# Fitting a minibinder to TsaB

Let's begin with the surface we want to cover. It is a largely helical patch, with exposed hydrophobic side chains flanked by charged ones, on TsaB from Candidatus Gottesmanbacteria, the dimerization subunit of the tRNA threonylcarbamoyltransferase complex.

Here is the target: MKSVILSIDTSDRMKSVITLDVEGRIEKLTVETPLRSGTAVLSGIESLLAKNSLKMGDITDIRVATGPGSYTGLRVGASIANTFSWLLKVPVNDEPIGTYVTQHHYPVQ

And here is our 74-residue starting minibinder: SSEEEEAEAKLFAKLFVANYSDASEEMLEEVREALKKTLEFMEKNGIDFEKHKATYEAVKKKVDELMKKLKEQQ

The predicted pose of the binder on its target:
């Protein structure tokens, strides 16, 4: 199975970083707009997958920033990442499937 | 099983909103909208949204309950 790691960093309210790691080849996309429910982040994810001829189902792992950073930004990012982990049945932040990321004020499990 | 999937949806909704017990009403709205946008995005990309619509409604219901509690505390 090909390793496809999607990383989401919304710790900065005005600049979100999306990273796609395909078998060690890393590609970053910076979204320099106000974070608003994650729409621009989702569009960026779509663009990165398409650029690499990948589908949503090819993702094998999710990473999401847990802090430090924007209170709102981190929670929106966690919301997106946990939903991806749930629907795609892939780990988020190396936790067992079914374990989700809490905010930066909680231990990562 | 449809019953197992429904139970999983309710559990996810409960865990989803647990992250936001200390959140403002504005934050809860942004998080609920993020979930909605993510589910729509998944459907656009081939993930069956109708199967997951019950989860969205369960999360929305939990968020609404939390927002009601916050208003009662003012």
């Amino acid at each position: 199975m090909k390793s496809v790691i999607l990383s989401i960093d919304t710790s900065d309210r005005m600049k979100s970083v999306i990273t796609l790691d395909v078998e060690g080849r890393i590609e970053k996309l910076t979204v320099e707009t106000p974070l608003r429910s994650g729409t621009a982040v989702l569009s960026g994810i779509e663009s990165l997958l398409a650029k690499n001829s990948l589908k949503m189902g090819d993702i094998t792992d999710i990473r999401v920033a847990t802090g430090p950073g924007s209170y709102t930004g981190l929670r929106v990012g966690a919301s997106i990442a946990n939903t991806f982990s749930w629907l795609l049945k892939v780990p988020v932040n190396d936790e067992p499937i079914g374990t989700y990321v809490t905010q930066h004020h909680y231990p990562v499990q | 099983s449809s019953e197992e999937e429904e139970a999983e949806a309710k559990l996810f909704a409960k865990l989803f909103v647990a992250n936001y017990s200390d959140a403002s009403e504005e934050m809860l709205e942004e998080v609920r909208e993020a979930l909605k946008k993510t589910l729509e995005f998944m459907e656009k990309n081939g993930i069956d949204f109708e199967k997951h619509k019950a989860t969205y409604e369960a999360v929305k219901k939990k968020v609404d309950e939390l927002m009601k509690k916050l208003k009662e505390q003012q």

All structures here are computer models, and every effect on binding is predicted from them, not measured. Each variant is made from the working design, our best so far, and its mutations are kept only if it does better.

## N19L/D22N/F41L

N19L/D22N/F41L is predicted to weaken binding. Beforehand, binder Asn19 and Asp22 both hold target Arg75, while binder Phe41 lies against target Leu42 and Phe84. Neutral asparagine cannot keep Asp22's salt bridge, a plausible cost, but the variant has no reliable placement to inspect.

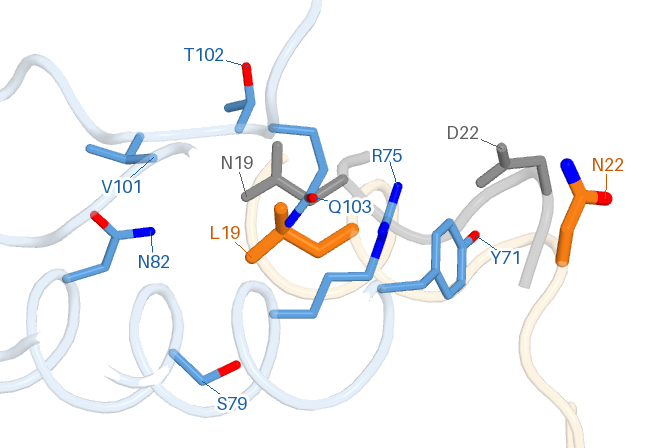
N19L and D22N near target Tyr71, Arg75 and Thr102, with old side chains gray, new ones orange and target residues blue. These views use one predicted model apiece and draw its polar contacts as dashes; the text follows the consensus of the predictions, so the two can differ.

## E33P/L39M/N45W

E33P/L39M/N45W gets flagged for a predicted affinity loss. Originally, binder Leu39 touches target Thr83 and Leu87, and binder Asn45 touches target Met56. The new contacts are uncertain. Proline lacks the backbone hydrogen that helices rely on, so it may disturb the binder's second helix.

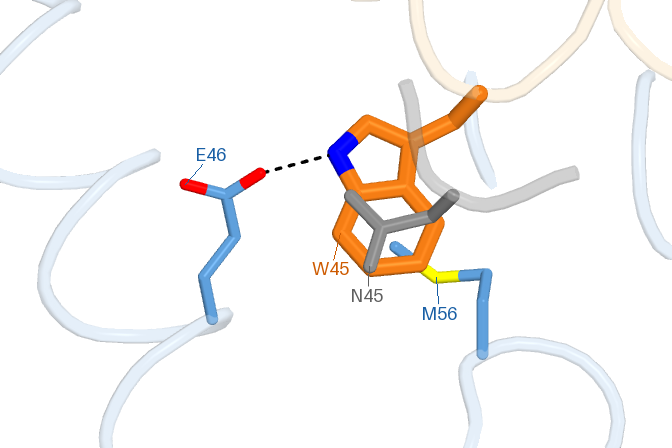
N45W beside target Glu46 and Met56.

## D22Q/M27F/A34K

With D22Q/M27F/A34K in place, the binder is expected to fall far behind the working design. Its bound position is unclear. I suspect several costs: binder residue 22 loses the charge that pairs with target Arg75, Phe27 brings a rigid ring to that same neighborhood, and Lys34 puts charge where alanine met target Val76.

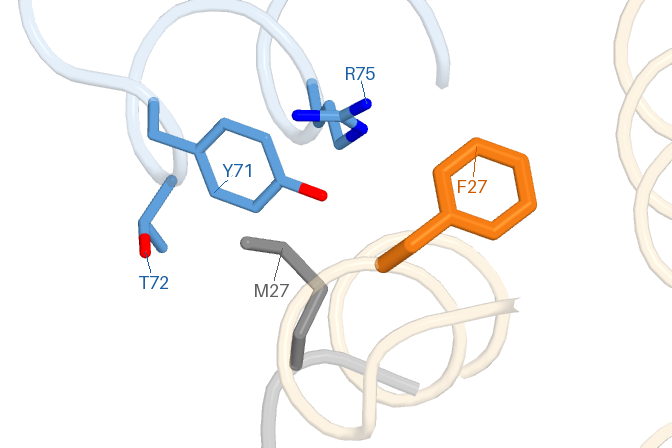
M27F near target Tyr71, Thr72 and Arg75, with the variant laid onto the earlier design's pose.

## F41W/I47L

Modelled engagement of the target wanes with F41W/I47L. Binder Trp41 hydrogen-bonds to target Glu46 and reaches Leu49, but gives up Leu42 and Phe84. Binder Leu47 loses isoleucine's faint touch on target Leu88. The larger ring may fit this patch less well.

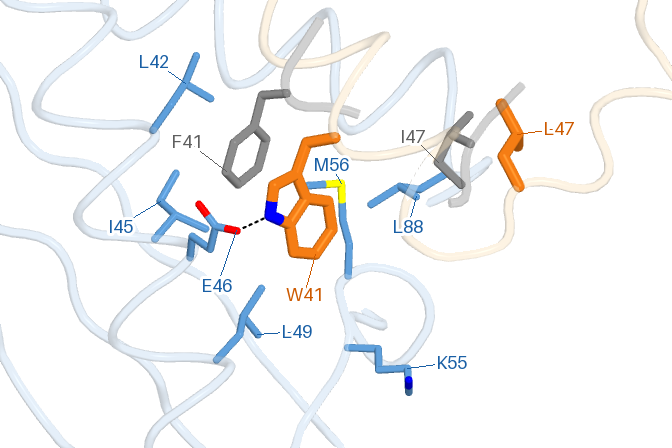
F41W and I47L with target Leu42, Glu46, Leu49, Met56 and Leu88.

## F12L/K37M/T55I

F12L/K37M/T55I weakens predicted binding. Binder Leu12 keeps target Trp86 and Tyr100 but loses Asn82, perhaps because it covers less than a ring does. Binder Met37 settles against target Thr39, and binder Ile55 stays on target Trp86, though without threonine's hydroxyl.

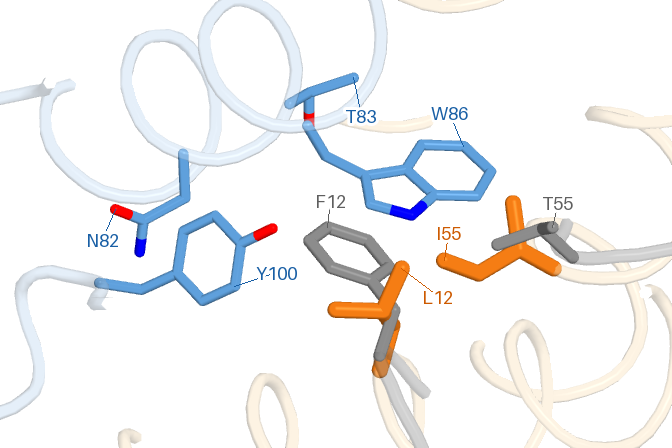
F12L and T55I around target Asn82, Trp86 and Tyr100.

## L35M/K44L

For L35M/K44L, the prediction is a loss of affinity. Binder Leu35 normally rests on target Thr83, and binder Lys44 pairs with target Glu46. Leucine cannot make that salt bridge, which may matter, although this complex is too uncertain to read.

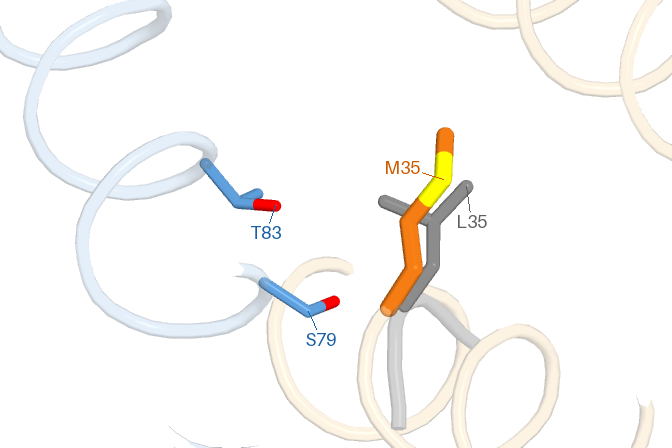
L35M beside target Ser79 and Thr83.

## E30I/A34V/L35F

With E30I/A34V/L35F, the binder is predicted to outperform the working design. Where glutamate only grazed the surface, binder Ile30 leans on target Arg36. Binder Val34 adds target Ile80 to alanine's contacts, and binder Phe35 extends from target Thr83 to Trp86. Fuller hydrophobic packing is the likely reason, though we cannot single out one mutation. We carry all three forward.

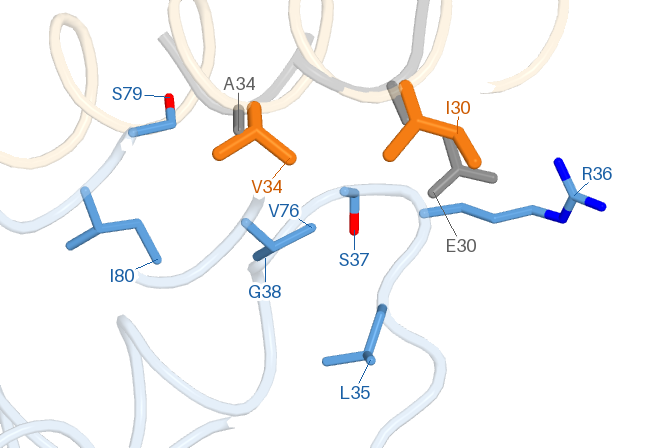
A34V and E30I near target Arg36, Ser37, Val76 and Ile80.

## A23R/F35Q/N45F

Computed engagement drops sharply with A23R/F35Q/N45F. Binder Arg23 puts positive charge beside target Arg75, whose salt bridge to binder Asp22 disappears. Binder Gln35 loses the ring's packing against target Thr83 and Trp86. Repulsion and lost packing probably outweigh binder Phe45's added contact with target Glu46.

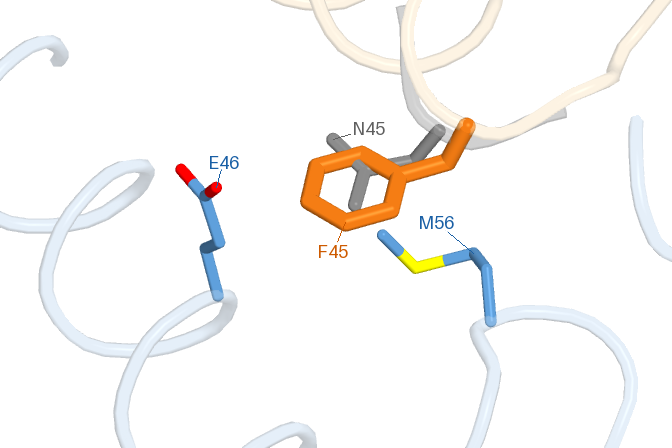
N45F beside target Glu46 and Met56.

## F41H/T55I

F41H/T55I is expected to weaken binding. Binder His41 gains a hydrogen bond to target Glu46 but loses Ile45 and Phe84, while binder Ile55 remains on target Trp86. As with tryptophan at 41, a new polar bond seems not to repay the lost packing.

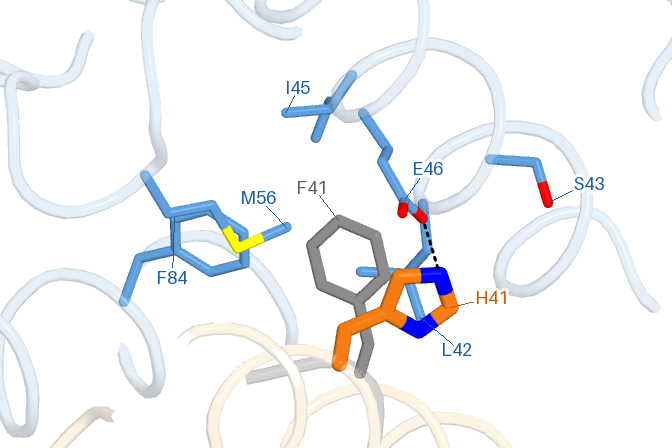
F41H among target Leu42, Ile45, Glu46, Met56 and Phe84.

## Y20F/M27E/I30E

Y20F/M27E/I30E is flagged for lower predicted affinity. Without its hydroxyl, binder residue 20 loses a hydrogen bond to target Arg75's backbone. Binder Glu27 trades methionine's packing for polar bonds to target Thr72 and Arg75, and binder Glu30 bonds to target Ser37's backbone. Stripping water from these carboxylates may cost more than the bonds return.

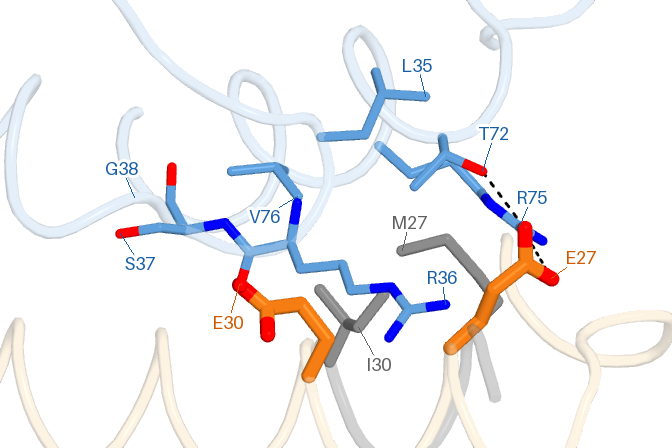
I30E and M27E near target Arg36, Ser37, Thr72 and Arg75.

## F16V/M27E

With F16V/M27E, the modelled binder underperforms the working design. Binder Phe16 reached target Ser79, whereas the shorter valine finds no lasting partner. Binder Glu27 again bridges to target Arg75, apparently too little to offset the packing lost at both positions.

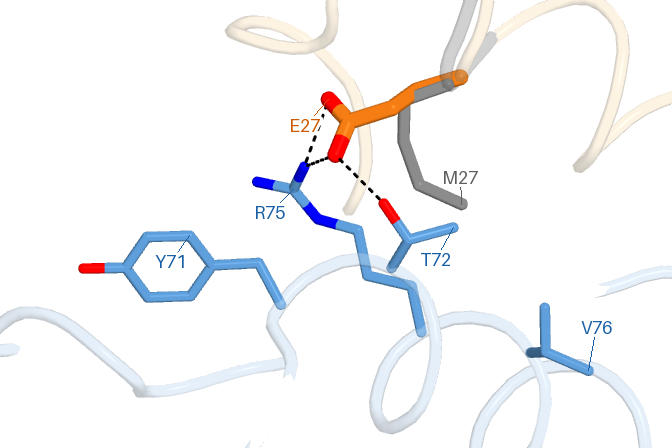
M27E with target Tyr71, Thr72, Arg75 and Val76.

## L15K/L39F

Predicted engagement intensifies with L15K/L39F. Binder Lys15 exchanges leucine's contact with target Tyr100 for a hydrogen bond to Gly98's backbone. Binder Phe39 sits against target Thr83 and Leu87, which leucine was by now only brushing. These gains seem to outweigh a lost salt bridge between binder Glu8 and target Lys89. We keep both mutations.

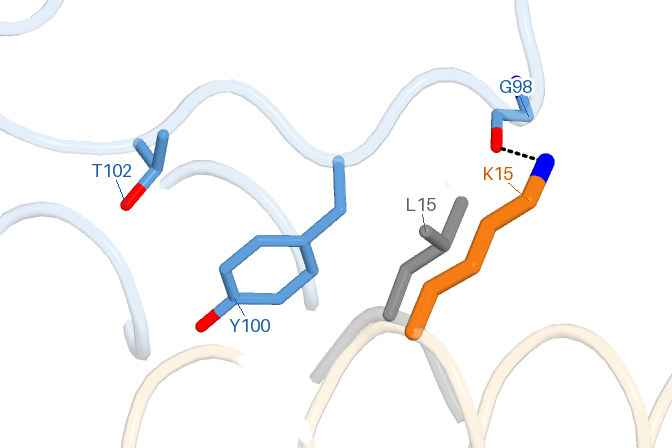
L15K near target Gly98, Tyr100 and Thr102.

## F12T/M27Y/K44H

F12T/M27Y/K44H greatly weakens computed binding. Binder Thr12 loses target Asn82 and Tyr100, binder Tyr27 loses target Tyr71 and Thr72, and binder His44 drops the salt bridge to target Glu46. Loosening separate parts of the interface at once could explain so large a fall.

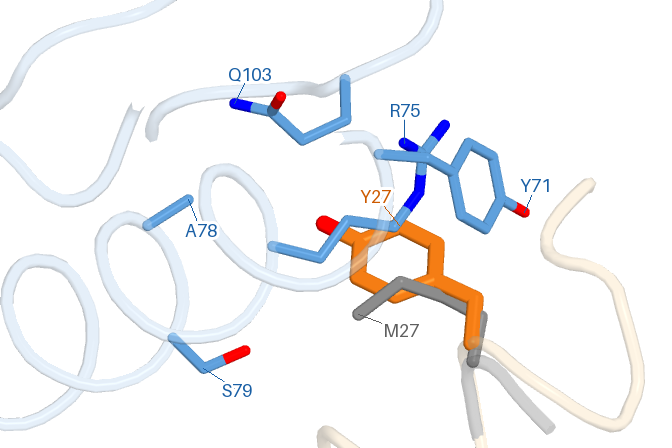
M27Y near target Tyr71 and Arg75, with the old binder laid onto the new pose.

## K15R/F16S/F41Y

For K15R/F16S/F41Y, the forecast is a large affinity loss. Binder Arg15 preserves the bond to target Gly98, but binder Ser16 no longer reaches target Ser79. Binder Tyr41 hydrogen-bonds to target Ser43 while leaving Glu46 and Phe84. Lost packing is again a reasonable suspect.

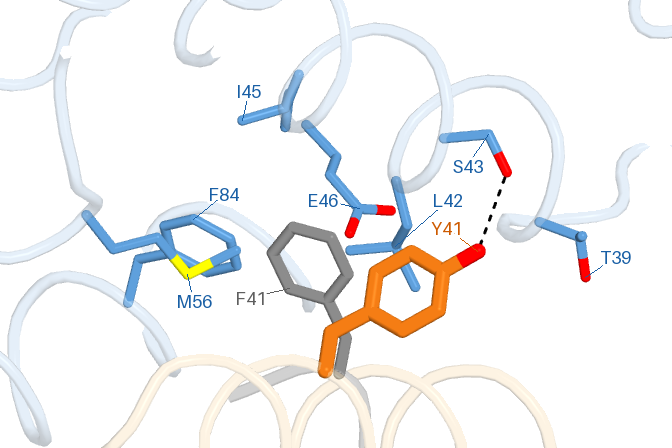
F41Y among target Leu42, Ser43, Glu46, Met56 and Phe84.

## E8K/K37R/F41L

With E8K/K37R/F41L in place, the binder is predicted to beat the working design. Binder residue 8 stays on target Trp86, and binder Arg37 firms up a marginal contact with target Thr39. Binder Leu41 keeps target Leu42, Glu46 and Met56 but loses Phe84, so that contact appears dispensable. Elsewhere, binder Tyr20 gains a hydrogen bond to target Ser79, while other bonds go. The contacts don't clearly explain the gain, but all three mutations stay.

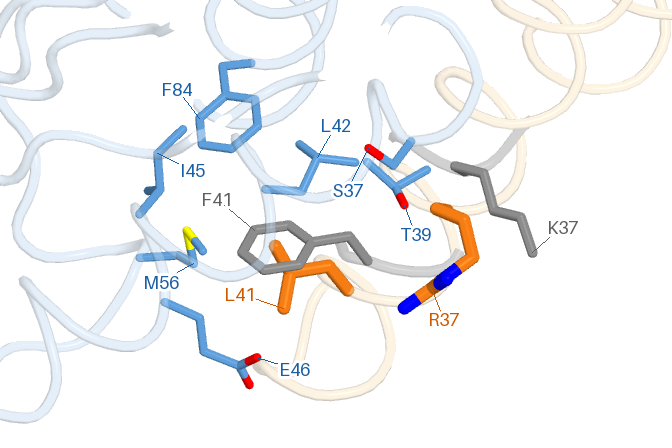
F41L and K37R near target Thr39, Leu42, Met56 and Phe84.

## M27E/L41F/N45M

Modelled engagement wanes with M27E/L41F/N45M. Binder Phe41 recovers target Phe84, and binder Met45 adds target Glu46. However, binder Glu27 again swaps packing for polar bonds, and binder Tyr20 lets go of target Ser79. Notice that every variant with Glu27 has lost, which suggests methionine suits this spot better.

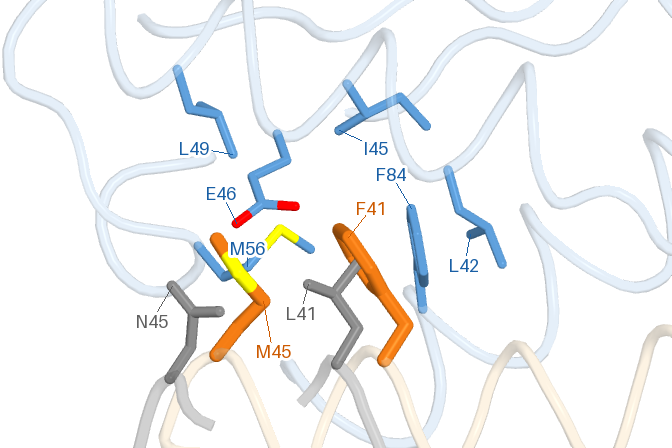
L41F and N45M with target Leu42, Glu46, Met56 and Phe84.

## L11E/R37N

L11E/R37N is predicted to weaken binding. Binder residue 11 has no persistent target contact before or after, while binder Asn37 keeps target Thr39 and bonds to Ser37's backbone. The cost may be indirect, since binder Asp22's salt bridge to target Arg75 and binder Ile47's contact with target Leu88 both vanish.

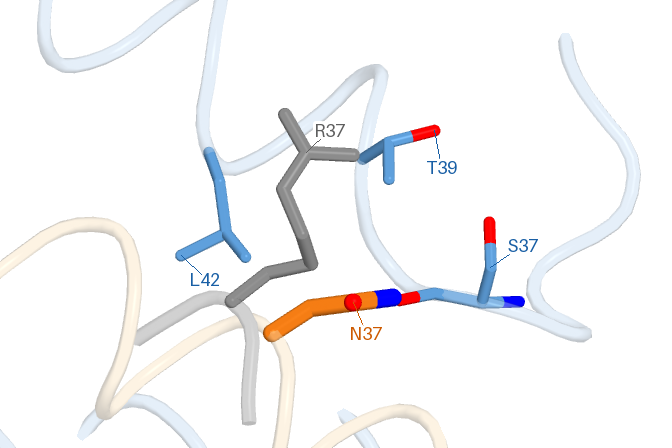
R37N beside target Ser37, Thr39 and Leu42.

## What this target wants

Our best design combines E30I/A34V/L35F, L15K/L39F and E8K/K37R/F41L. It is predicted to bind far better than the start, with a confidently modelled interface.

Here is its sequence: SSEEEEAKAKLFAKKFVANYSDASEEMLEIVREVFKRTFELMEKNGIDFEKHKATYEAVKKKVDELMKKLKEQQ

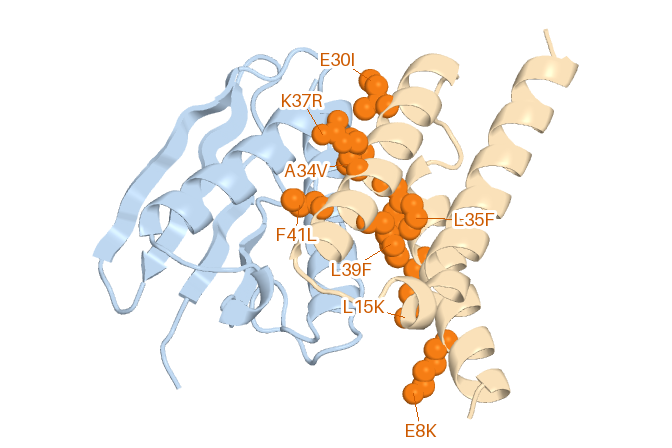
The final complex, with the target pale blue, the binder pale orange and side chains that differ from the start as orange spheres.

So what should you take away? Mutations always came in groups, so each preference is an inference. The predictions favor a well-filled hydrophobic center: binder Phe12, Val34, Phe35, Phe39 and Met42 over target Val76, Ile80, Thr83, Phe84, Trp86 and Leu87, with binder Phe16 across target Ser79 and Tyr100. At binder position 41, they lean toward leucine or phenylalanine over rings bearing polar groups.

Around that center, they favor binder Asn19, Tyr20, Asp22 and a flexible Met27 surrounding target Arg75, binder Lys44 opposite target Glu46, and binder Thr55 hydrogen-bonded to target Trp86.

They argue against shrinking the binder's rings at 12, 16 and 35, placing positive charge at 23 beside target Arg75, and putting proline in the second helix. And be wary of trading packing for a hydrogen bond: in these models, that exchange seldom pays.